Side-chain recognition between a minibinder and PrtR

A proline marks the center of this site on PrtR, an HTH-type transcriptional regulator from Pseudomonas. It lies where a methionine-rich loop runs into a strand of isoleucine, alanine and valine. The binder was a 70-residue helical miniprotein.

Target sequence: MVGLDSTWLEKNDLSSDIITVPFLVEIEMSPRMEGRMPIAVNNEKKFPFSRSQLAAEGIKPDVARCVLVSDNSMGPVIPKGSVVGIDTSTIRVNNGDIYAVDHAGQLRVKQLYKLPGGGLRLRSFNRDEHSSEKFSHQVVLDPNDGITIIGRVFWISAFR

Starting binder sequence: MRHFYNRSKRGLIYLLEEGDVKKALGVYESMALYAGRYEEYRKELAQIKSAFDKNTKEAFEKLVEKLKAN

The predicted pose of the binder on its target:
């Protein structure tokens, strides 16, 4: 409220490098609406990043989004509760990279691989070795069962 | 993309009819992120944006009628 001295302004110059990035969230299912709701931007929940660090990585702030990892499918590498940063401008699949995806209305984080013939393989890091999902393949052939790539994960933040 | 867009559009219509403008804006912003790079959706996305810029009940009602028509 009161005026700033030059020292405070110098600290605010560093604070001007800090931007906030909104989260993507799954919208709660309404009893009145059948089917899955879309994933939405939540402008009331944000995560801070350095603008200069994003620029150094080639990530434009206005297309960066965050996702809170809500399950253990990417554990222990990306544990439940992690925040991941997503570059939504990068949807081209590089084998082995990690992406946020909308899988039949569910927001998930998966390692992606291209298949011969144009399909995708979605891999979970969690190696519950008796799980039925070991190296399962998902092929985007049916529009109602399809997958939308939201963007490439460029940042992972977790307490260990 | 087409089925993701259509599902998002149905969700947008539902939320606007329920009066949940805040969640509806979040859905539009998600649609713009994913579909906005494709020319096919840009005109409709611009119409949606215009309604949010006006931010009136009348604008949203007109938008909903347009979206339901196509």
């Amino acid at each position: 409220m009161v005026g700033l001295d030059s020292t405070w302004l110098e600290k605010n110059d560093l604070s001007s490098d800090i931007i906030t990035v909104p989260f993507l969230v799954e919208i709660e299912m309404s009893p009145r609406m059948e089917g899955r709701m879309p994933i939405a931007v939540n402008n009331e929940k944000k995560f801070p990043f350095s603008r200069s660090q994003l620029a150094a990585e080639g990530i434009k702030p206005d297309v960066a989004r965050c996702v809170l990892v809500s399950d253990n499918s990417m554990g222990p590498v990306i544990p439940k509760g992690s925040v991941v940063g997503i570059d939504t401008s990068t949807i081209r699949v590089n084998n082995g990279d990690i992406y946020a995806v909308d899988h039949a209305g569910q927001l998930r984080v998966k390692q992606l691989y291209k298949l011969p013939g144009g399909g995708l393989r979605l891999r979970s890091f969690n190696r519950d070795e008796h799980s039925s999902e070991k190296f399962s393949h998902q092929v985007v052939l049916d529009p109602n069962d399809g997958i939308t790539i939201i963007g490439r994960v460029f940042w992972i933040s977790a307490f260990r | 993309m087409r089925h993701f867009y259509n599902r998002s559009k149905r969700g947008l219509i539902y939320l606007l009819e329920e009066g949940d403008v805040k969640k509806a804006l979040g859905v539009y912003e998600s649609m713009a992120l994913y579909a906005g790079r494709y020319e096919e959706y840009r005109k409709e996305l611009a119409q949606i944006k215009s309604a949010f810029d006006k931010n009136t009940k009348e604008a949203f009602e007109k938008l909903v009628e347009k979206l339901k028509a196509n």

All structures and outcomes here were computed rather than measured, so each verdict on binding is a prediction drawn from a modeled interface. Initially, the binder's first helix lay along the target loop around M33 and M37, while its second helix followed target I39 to V41 and reached toward T88 and I150. Each step made one or more substitutions in the binder and was compared with the parent sequence, meaning the best design up to that point.

Step 1. S30G removed a serine in the binder's second helix that hydrogen-bonded to the backbone of target I39 and rested against A40. Predicted binding was about the same, and the parent sequence was retained. Glycine only grazed target V41, suggesting that the serine's contacts had brought little net benefit.

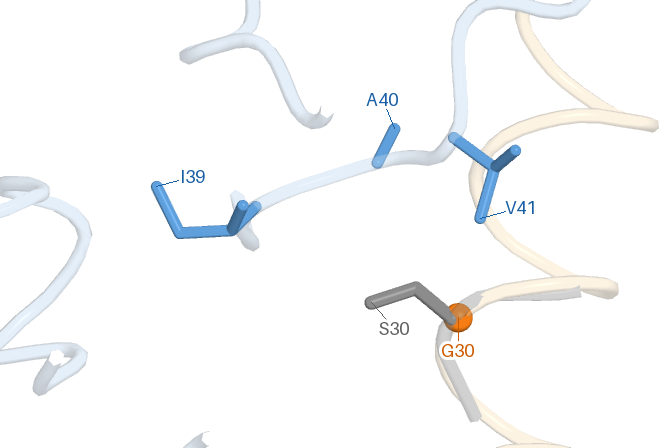
Binder S30G with target I39, A40 and V41; in the close-ups, the old side chain is gray, the new one orange and the target's residues blue. Here and below, any dashes link polar atoms that lie close in one sampled model; the discussion ignores those that don't recur across predictions.

Step 2. V27Y replaced a second-helix valine that lay against target P38. The variant was a far poorer predicted binder and was dropped. It could not be placed reliably on the target, perhaps because a tyrosine ring needs more room than was available beside the proline.

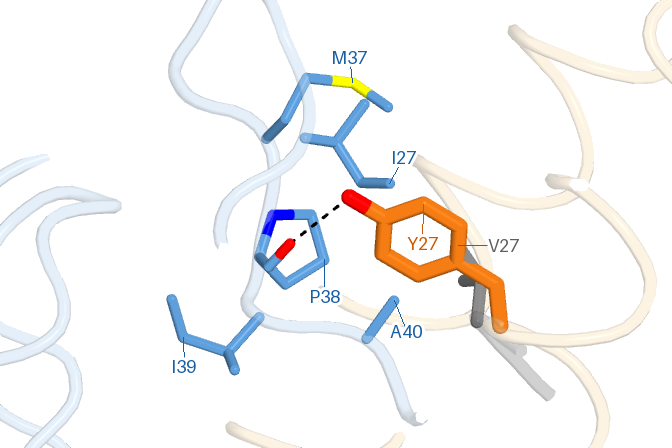
Binder V27Y with target I27, P38, I39 and A40.

Step 3. H3N, R10G, G26I and Y38N were made together. Binder H3, R10 and Y38 had lightly touched target N144, M33 and I91, respectively, while G26 formed a main-chain hydrogen bond with the backbone of target V41. This combination was far inferior by the score, gave no dependable complex and was discarded. Crowding at position 26 or a glycine weakening the first helix could have contributed, but neither was tested alone.

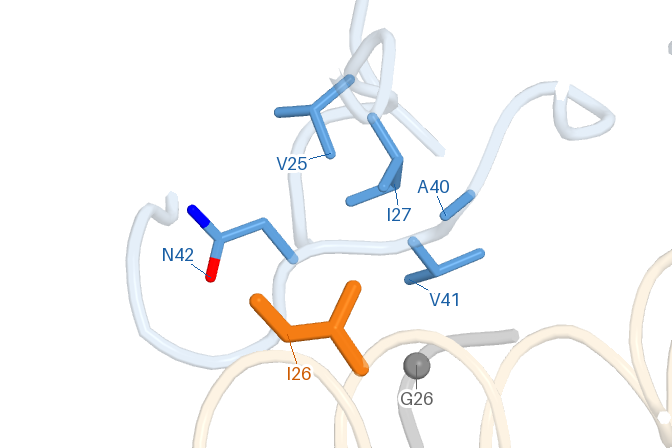
Binder G26I with target V25, I27, A40, V41 and N42.

Step 4. K22P changed a lysine near the start of the second helix that lay against target E44 and formed a salt bridge with it. The score was essentially unmoved, so the parent sequence stood. Proline made no lasting contact, and binder F4 and L33 lost their contacts with target T148 and V63. The salt bridge appeared dispensable, and proline is often tolerated in a helix's first turn.

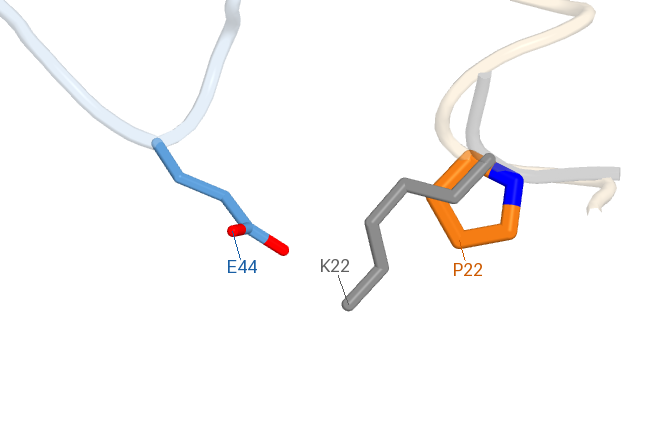
Binder K22P with target E44.

Step 5. S8L replaced a first-helix serine that had only brushed target P38. The variant was a better predicted binder and became the parent sequence. Leucine nestled against both P38 and I39, probably covering nonpolar surface that serine was too small to reach. Binder F4 also gained contact with target I150, and binder S30 and Y34 gained hydrogen bonds to the backbones of V41 and I150. Binder S30 drew away from target A40, and binder Y14 lost a hydrogen bond to the target's S30, though it bonded to that residue's backbone in the new parent.

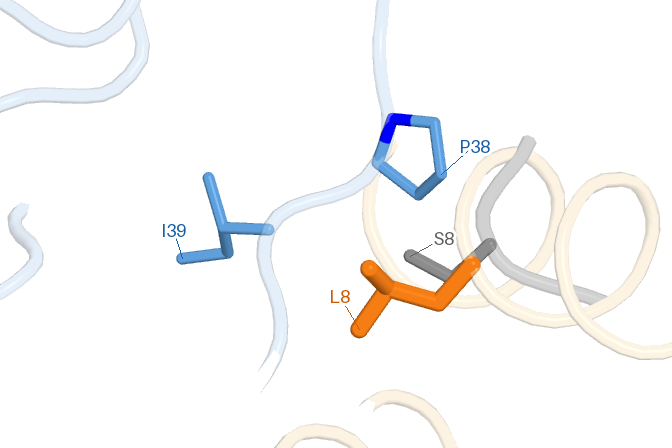
Binder S8L with target P38 and I39.

Step 6. L15I altered a first-helix leucine that by then rested on target I27. The design was predicted to bind worse and was set aside. Isoleucine scarcely reached I27, so branching closer to the backbone apparently suited this position less well.

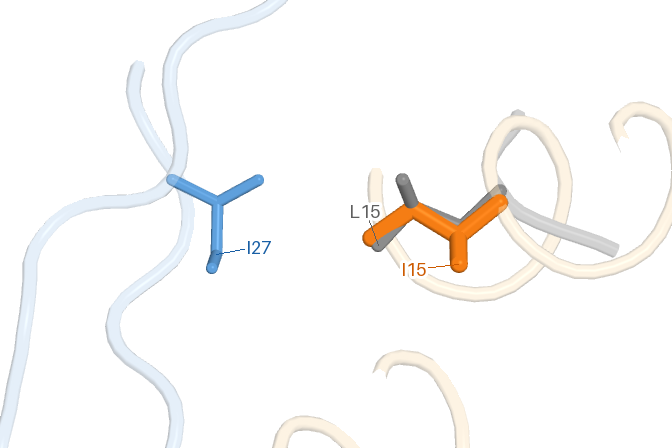
Binder L15I with target I27.

Step 7. L15M exchanged the same leucine, the partner of target I27, for an unbranched side chain. By the score it was inferior, and leucine stayed. Methionine still lay against I27, so the contacts did not explain the decline. Together with step 6, this suggested a preference for leucine's particular shape.

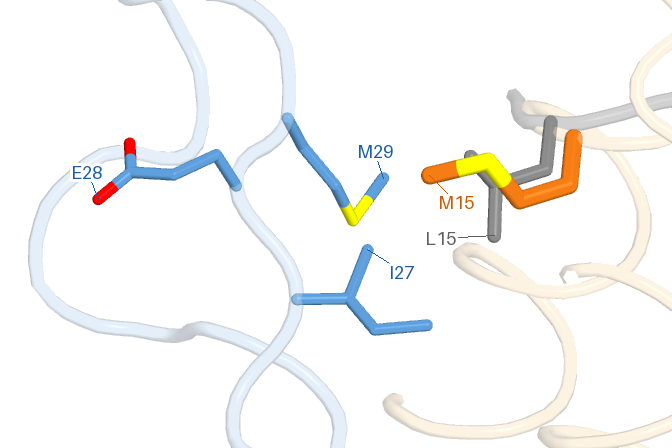
Binder L15M with target I27, E28 and M29.

Step 8. M1L, L8I, E18Q and V27A were combined. Binder M1 had no stable partner, L8 lay against target P38 and I39, E18 grazed R32, and V27 touched P38. The result was a much poorer predicted binder, with no trustworthy bound arrangement, and it was rejected. Two of the substitutions reshaped the hydrophobic cover over P38, a plausible cause that this step could not isolate.

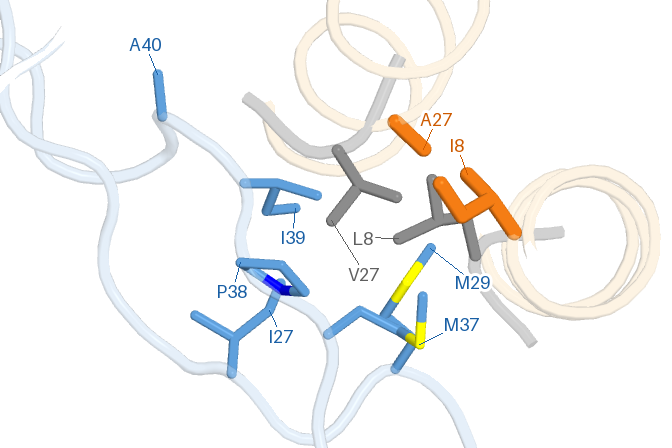
Binder L8I and V27A with target I27, M29, P38, I39 and A40.

Step 9. E29T shortened a second-helix glutamate that lay along target V41 and hydrogen-bonded to N43. Predicted binding was far worse, and the substitution was not kept. No reliable complex emerged. Threonine was probably too short to serve both partners, and it also favors helices less than glutamate does.

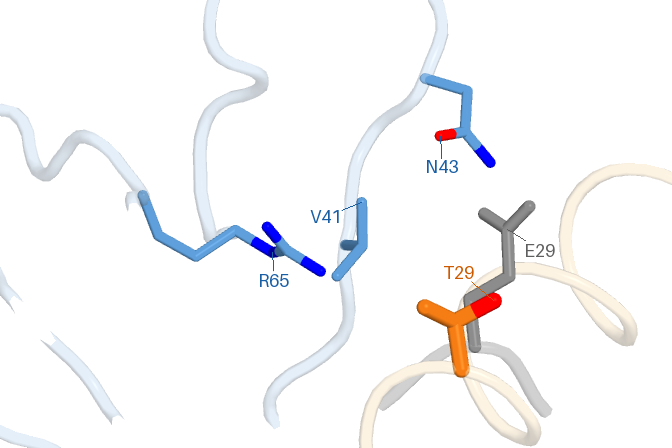
Binder E29T with target V41, N43 and R65.

Step 10. E29W put a large aromatic ring in place of that glutamate, again the partner of target V41 and N43. The variant was inferior by the score and was not adopted. Tryptophan touched both residues but made no hydrogen bond to N43, and its broad surface seemingly compensated only in part.

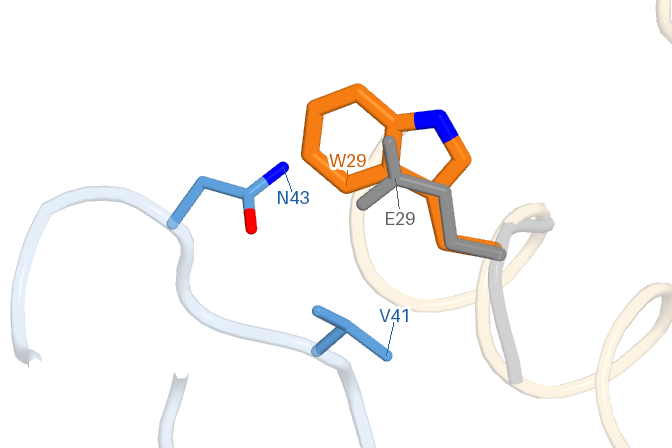
Binder E29W with target V41 and N43.

Step 11. E29L offered an aliphatic side chain where glutamate had met target V41 and N43. It was predicted to bind far worse, leaving the parent sequence unchanged. Leucine kept only the V41 contact, and binder L8 slipped off target I39. Across these three replacements, the likely lesson was that position 29 needed both reach and a polar tip for N43.

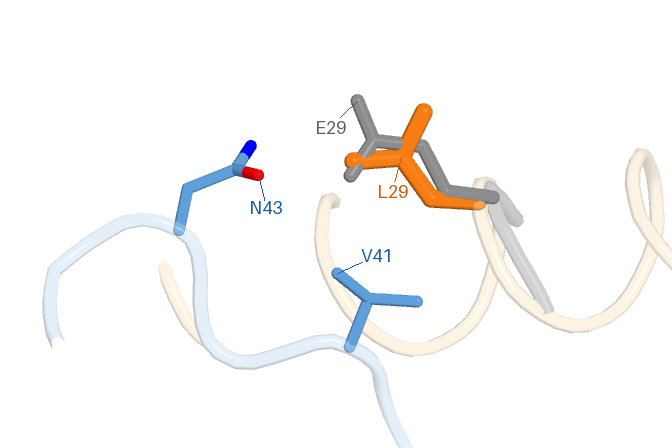
Binder E29L with target V41 and N43.

Step 12. L33E introduced a charge at a second-helix leucine that sat against target V63, R65 and T88. This was a far poorer predicted binder and was abandoned. Its position on the target could not be established with confidence. Although R65 might seem an inviting partner, the cost of placing a carboxylate on this partly nonpolar patch probably outweighed any attraction.

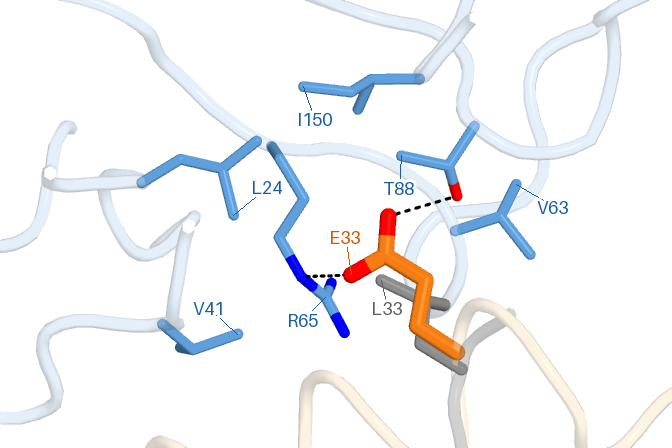
Binder L33E with target L24, V63, R65, T88 and I150.

Step 13. Y14L, L15A, K22E and R37Q came as a set. Binder Y14 had covered target M29, S30 and M33 and hydrogen-bonded to the S30 backbone; L15 touched I27, K22 paired with E44, and R37 skimmed T88, S89 and I91. The set was far inferior by the score and was discarded. L14 kept only its packing against target S30 and M33, A15 and E22 had no steady partners, and Q37 skimmed just T88 and S89. Binder L8 lost target I39, although F4 gained P38 and R10 gained M33. Thinner coverage of the target loop may have mattered, but the causes were not separated.

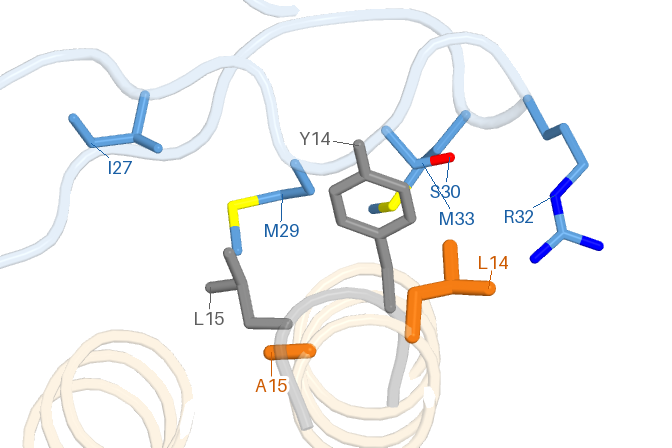
Binder Y14L and L15A with target I27, M29, S30, R32 and M33.

Step 14. L8I, now made alone, changed the leucine lying against target P38 and I39. The design was predicted to bind much worse, and leucine was retained. Isoleucine held P38 but lost I39. Binder F4 left target I150, and the hydrogen bonds from binder Y14 to target S30 and from binder S30 to V41 disappeared, though binder S30 regained A40. Leucine's more distant branch seemed necessary to span P38 and I39, and this substitution may account for much of step 8.

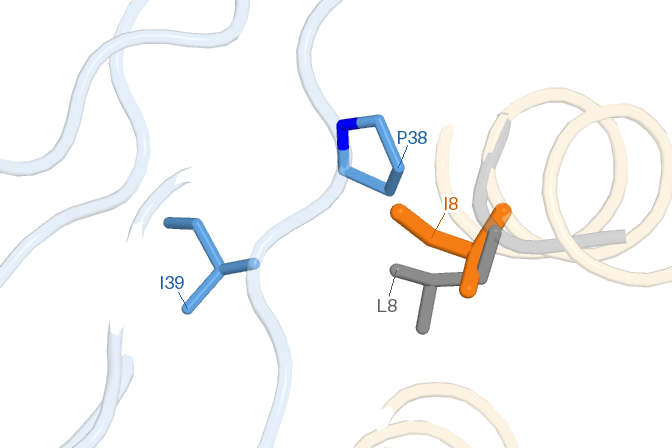
Binder L8I with target P38 and I39.

Step 15. F4L, R7E, Y14M and G26A were introduced together. Binder F4 had contacted target I39, D102, T148 and I150, and R7 formed a salt bridge with D102 while lying against the like-charged R36. Binder Y14 covered target M29, S30 and M33, and G26 bonded to the V41 backbone. The variant was a far poorer predicted binder, could not be positioned convincingly and was dropped. The loss of aromatic surface or an acid facing D102 could have been responsible, though no single substitution could be blamed.

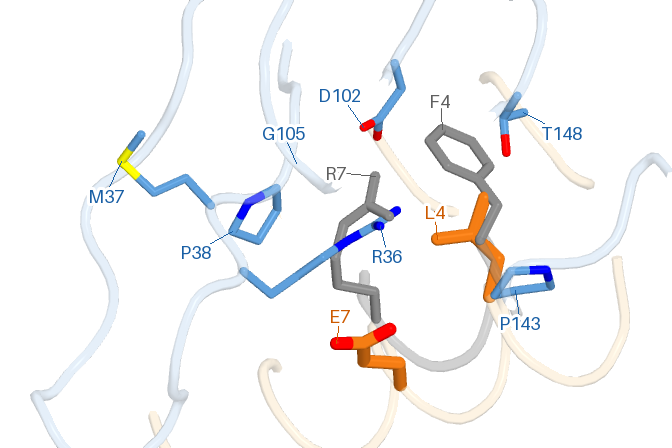
Binder F4L and R7E with target R36, P38, D102 and T148.

Step 16. S30V replaced the binder serine that hydrogen-bonded to the backbones of target I39 and V41. The variant was superior by the score and became the parent sequence. Valine gave up those bonds and fitted against I39 and A40, while binder R7 gained a hydrogen bond to the backbone of target M37. Since glycine had earlier made little difference, this position appeared to reward nonpolar filling more than a hydroxyl group.

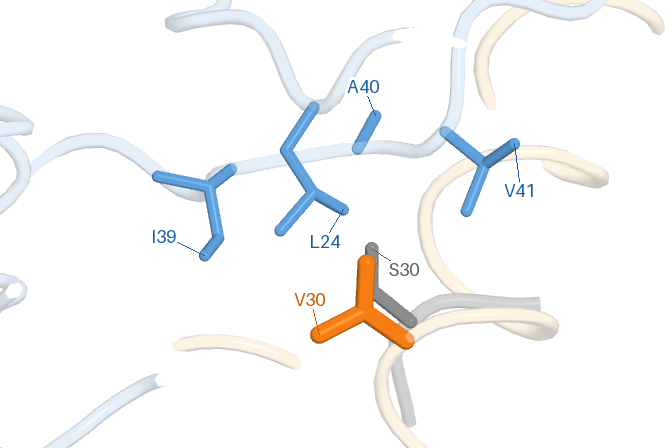
Binder S30V with target L24, I39, A40 and V41.

Step 17. H3N, on its own this time, changed a first-helix histidine in glancing contact with target N144. Predicted binding was comparable, and the parent sequence was kept. Asparagine touched N144 just as lightly, as might be expected at the rim of an interface, making it an unlikely cause of the result in step 3.

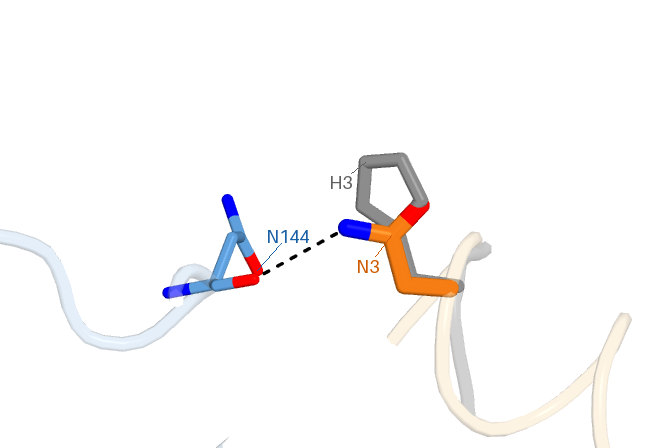
Binder H3N with target N144.

Step 18. G26E, Y34F, R37K and V64I were combined. Binder G26 had bonded to the backbone of target V41, and Y34 lay against T88 and I150 with a hydrogen bond to the I150 backbone. Binder R37 skimmed target T88, S89 and I91, and V64, in the fourth helix, had no regular partner. The design was predicted to bind far worse and was rejected. E26 kept the backbone bond and added contact with V41, F34 kept the packing without the hydrogen bond, K37 grazed only I91, and I64 stayed out of contact. Binder R7 also lost its bond to target M37. These modest shifts did not clearly explain so large a decline.

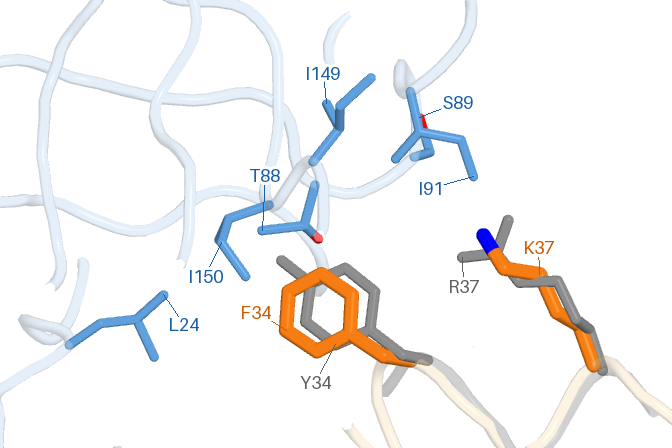
Binder Y34F and R37K with target L24, T88, S89, I91 and I150.

Step 19. G11A, E18D, Y34L and F60Y were made together. Binder G11, in the first helix, had barely reached target M29 and P38, and Y34 contacted T88 and I150, bonding to the latter's backbone. Neither E18 nor the fourth-helix F60 had a steady partner. The variant was a better predicted binder and became the parent sequence. A11 settled against target M29 and P38, D18 formed a salt bridge with R32, L34 kept only the packing against I150, and Y60 remained out of contact. Binder R10 gained target M33 and Y14 gained R32, whereas V27 left P38, and R7 lost its M37 bond and came near the positive charge of R36. The added methyl group and the salt bridge were both plausible contributors, but neither was isolated. The tyrosine hydrogen bond at position 34 was evidently not essential.

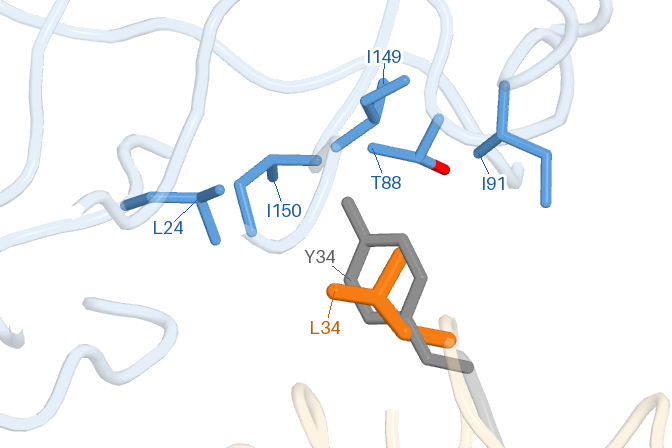
Binder Y34L with target L24, T88, I91 and I150.

The design from step 19 was the best overall. It carried S8L, G11A, E18D, S30V, Y34L and F60Y, had a confidently modeled interface, and was predicted to bind far better than the starting design.

Final binder sequence: MRHFYNRLKRALIYLLEDGDVKKALGVYEVMALLAGRYEEYRKELAQIKSAFDKNTKEAYEKLVEKLKAN

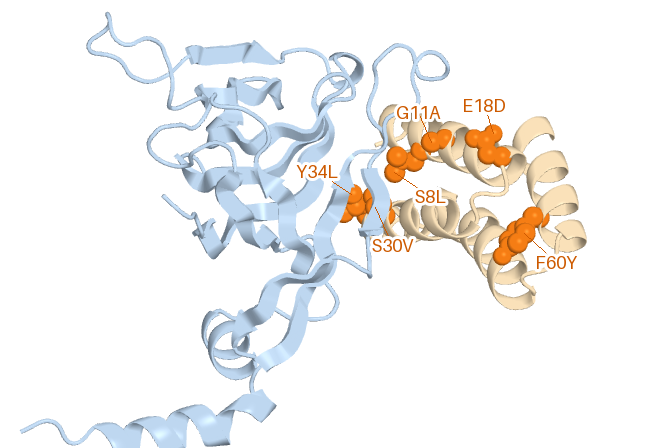
The whole final complex, with the target pale blue, the binder pale orange and the side chains that differ from the start shown as orange spheres.

The predictions favored closely fitted nonpolar side chains over target P38, I39 and A40, especially leucine at binder position 8 and valine at 30. They also favored leucine at 15 beside the target loop, leucine at 33 against V63, R65 and T88, and glutamate at 29 to lie along V41 and hydrogen-bond to N43.

Other features of the best design were tested only in combination. Binder F4 and L34 covered target I150, A11 fitted against M29 and P38, Y14 lay across the methionine-rich loop, and R7 and D18 paired with D102 and R32. Binder G26 bonded to the V41 backbone, and every combination that replaced it scored far worse. Positions 3 and 22 appeared more tolerant.

The predictions argued against isoleucine at 8, isoleucine or methionine at 15, a bulky ring at 27, short or nonpolar replacements at 29, and a negative charge at 33. On this target, side-chain shape appeared to matter as much as hydrophobicity.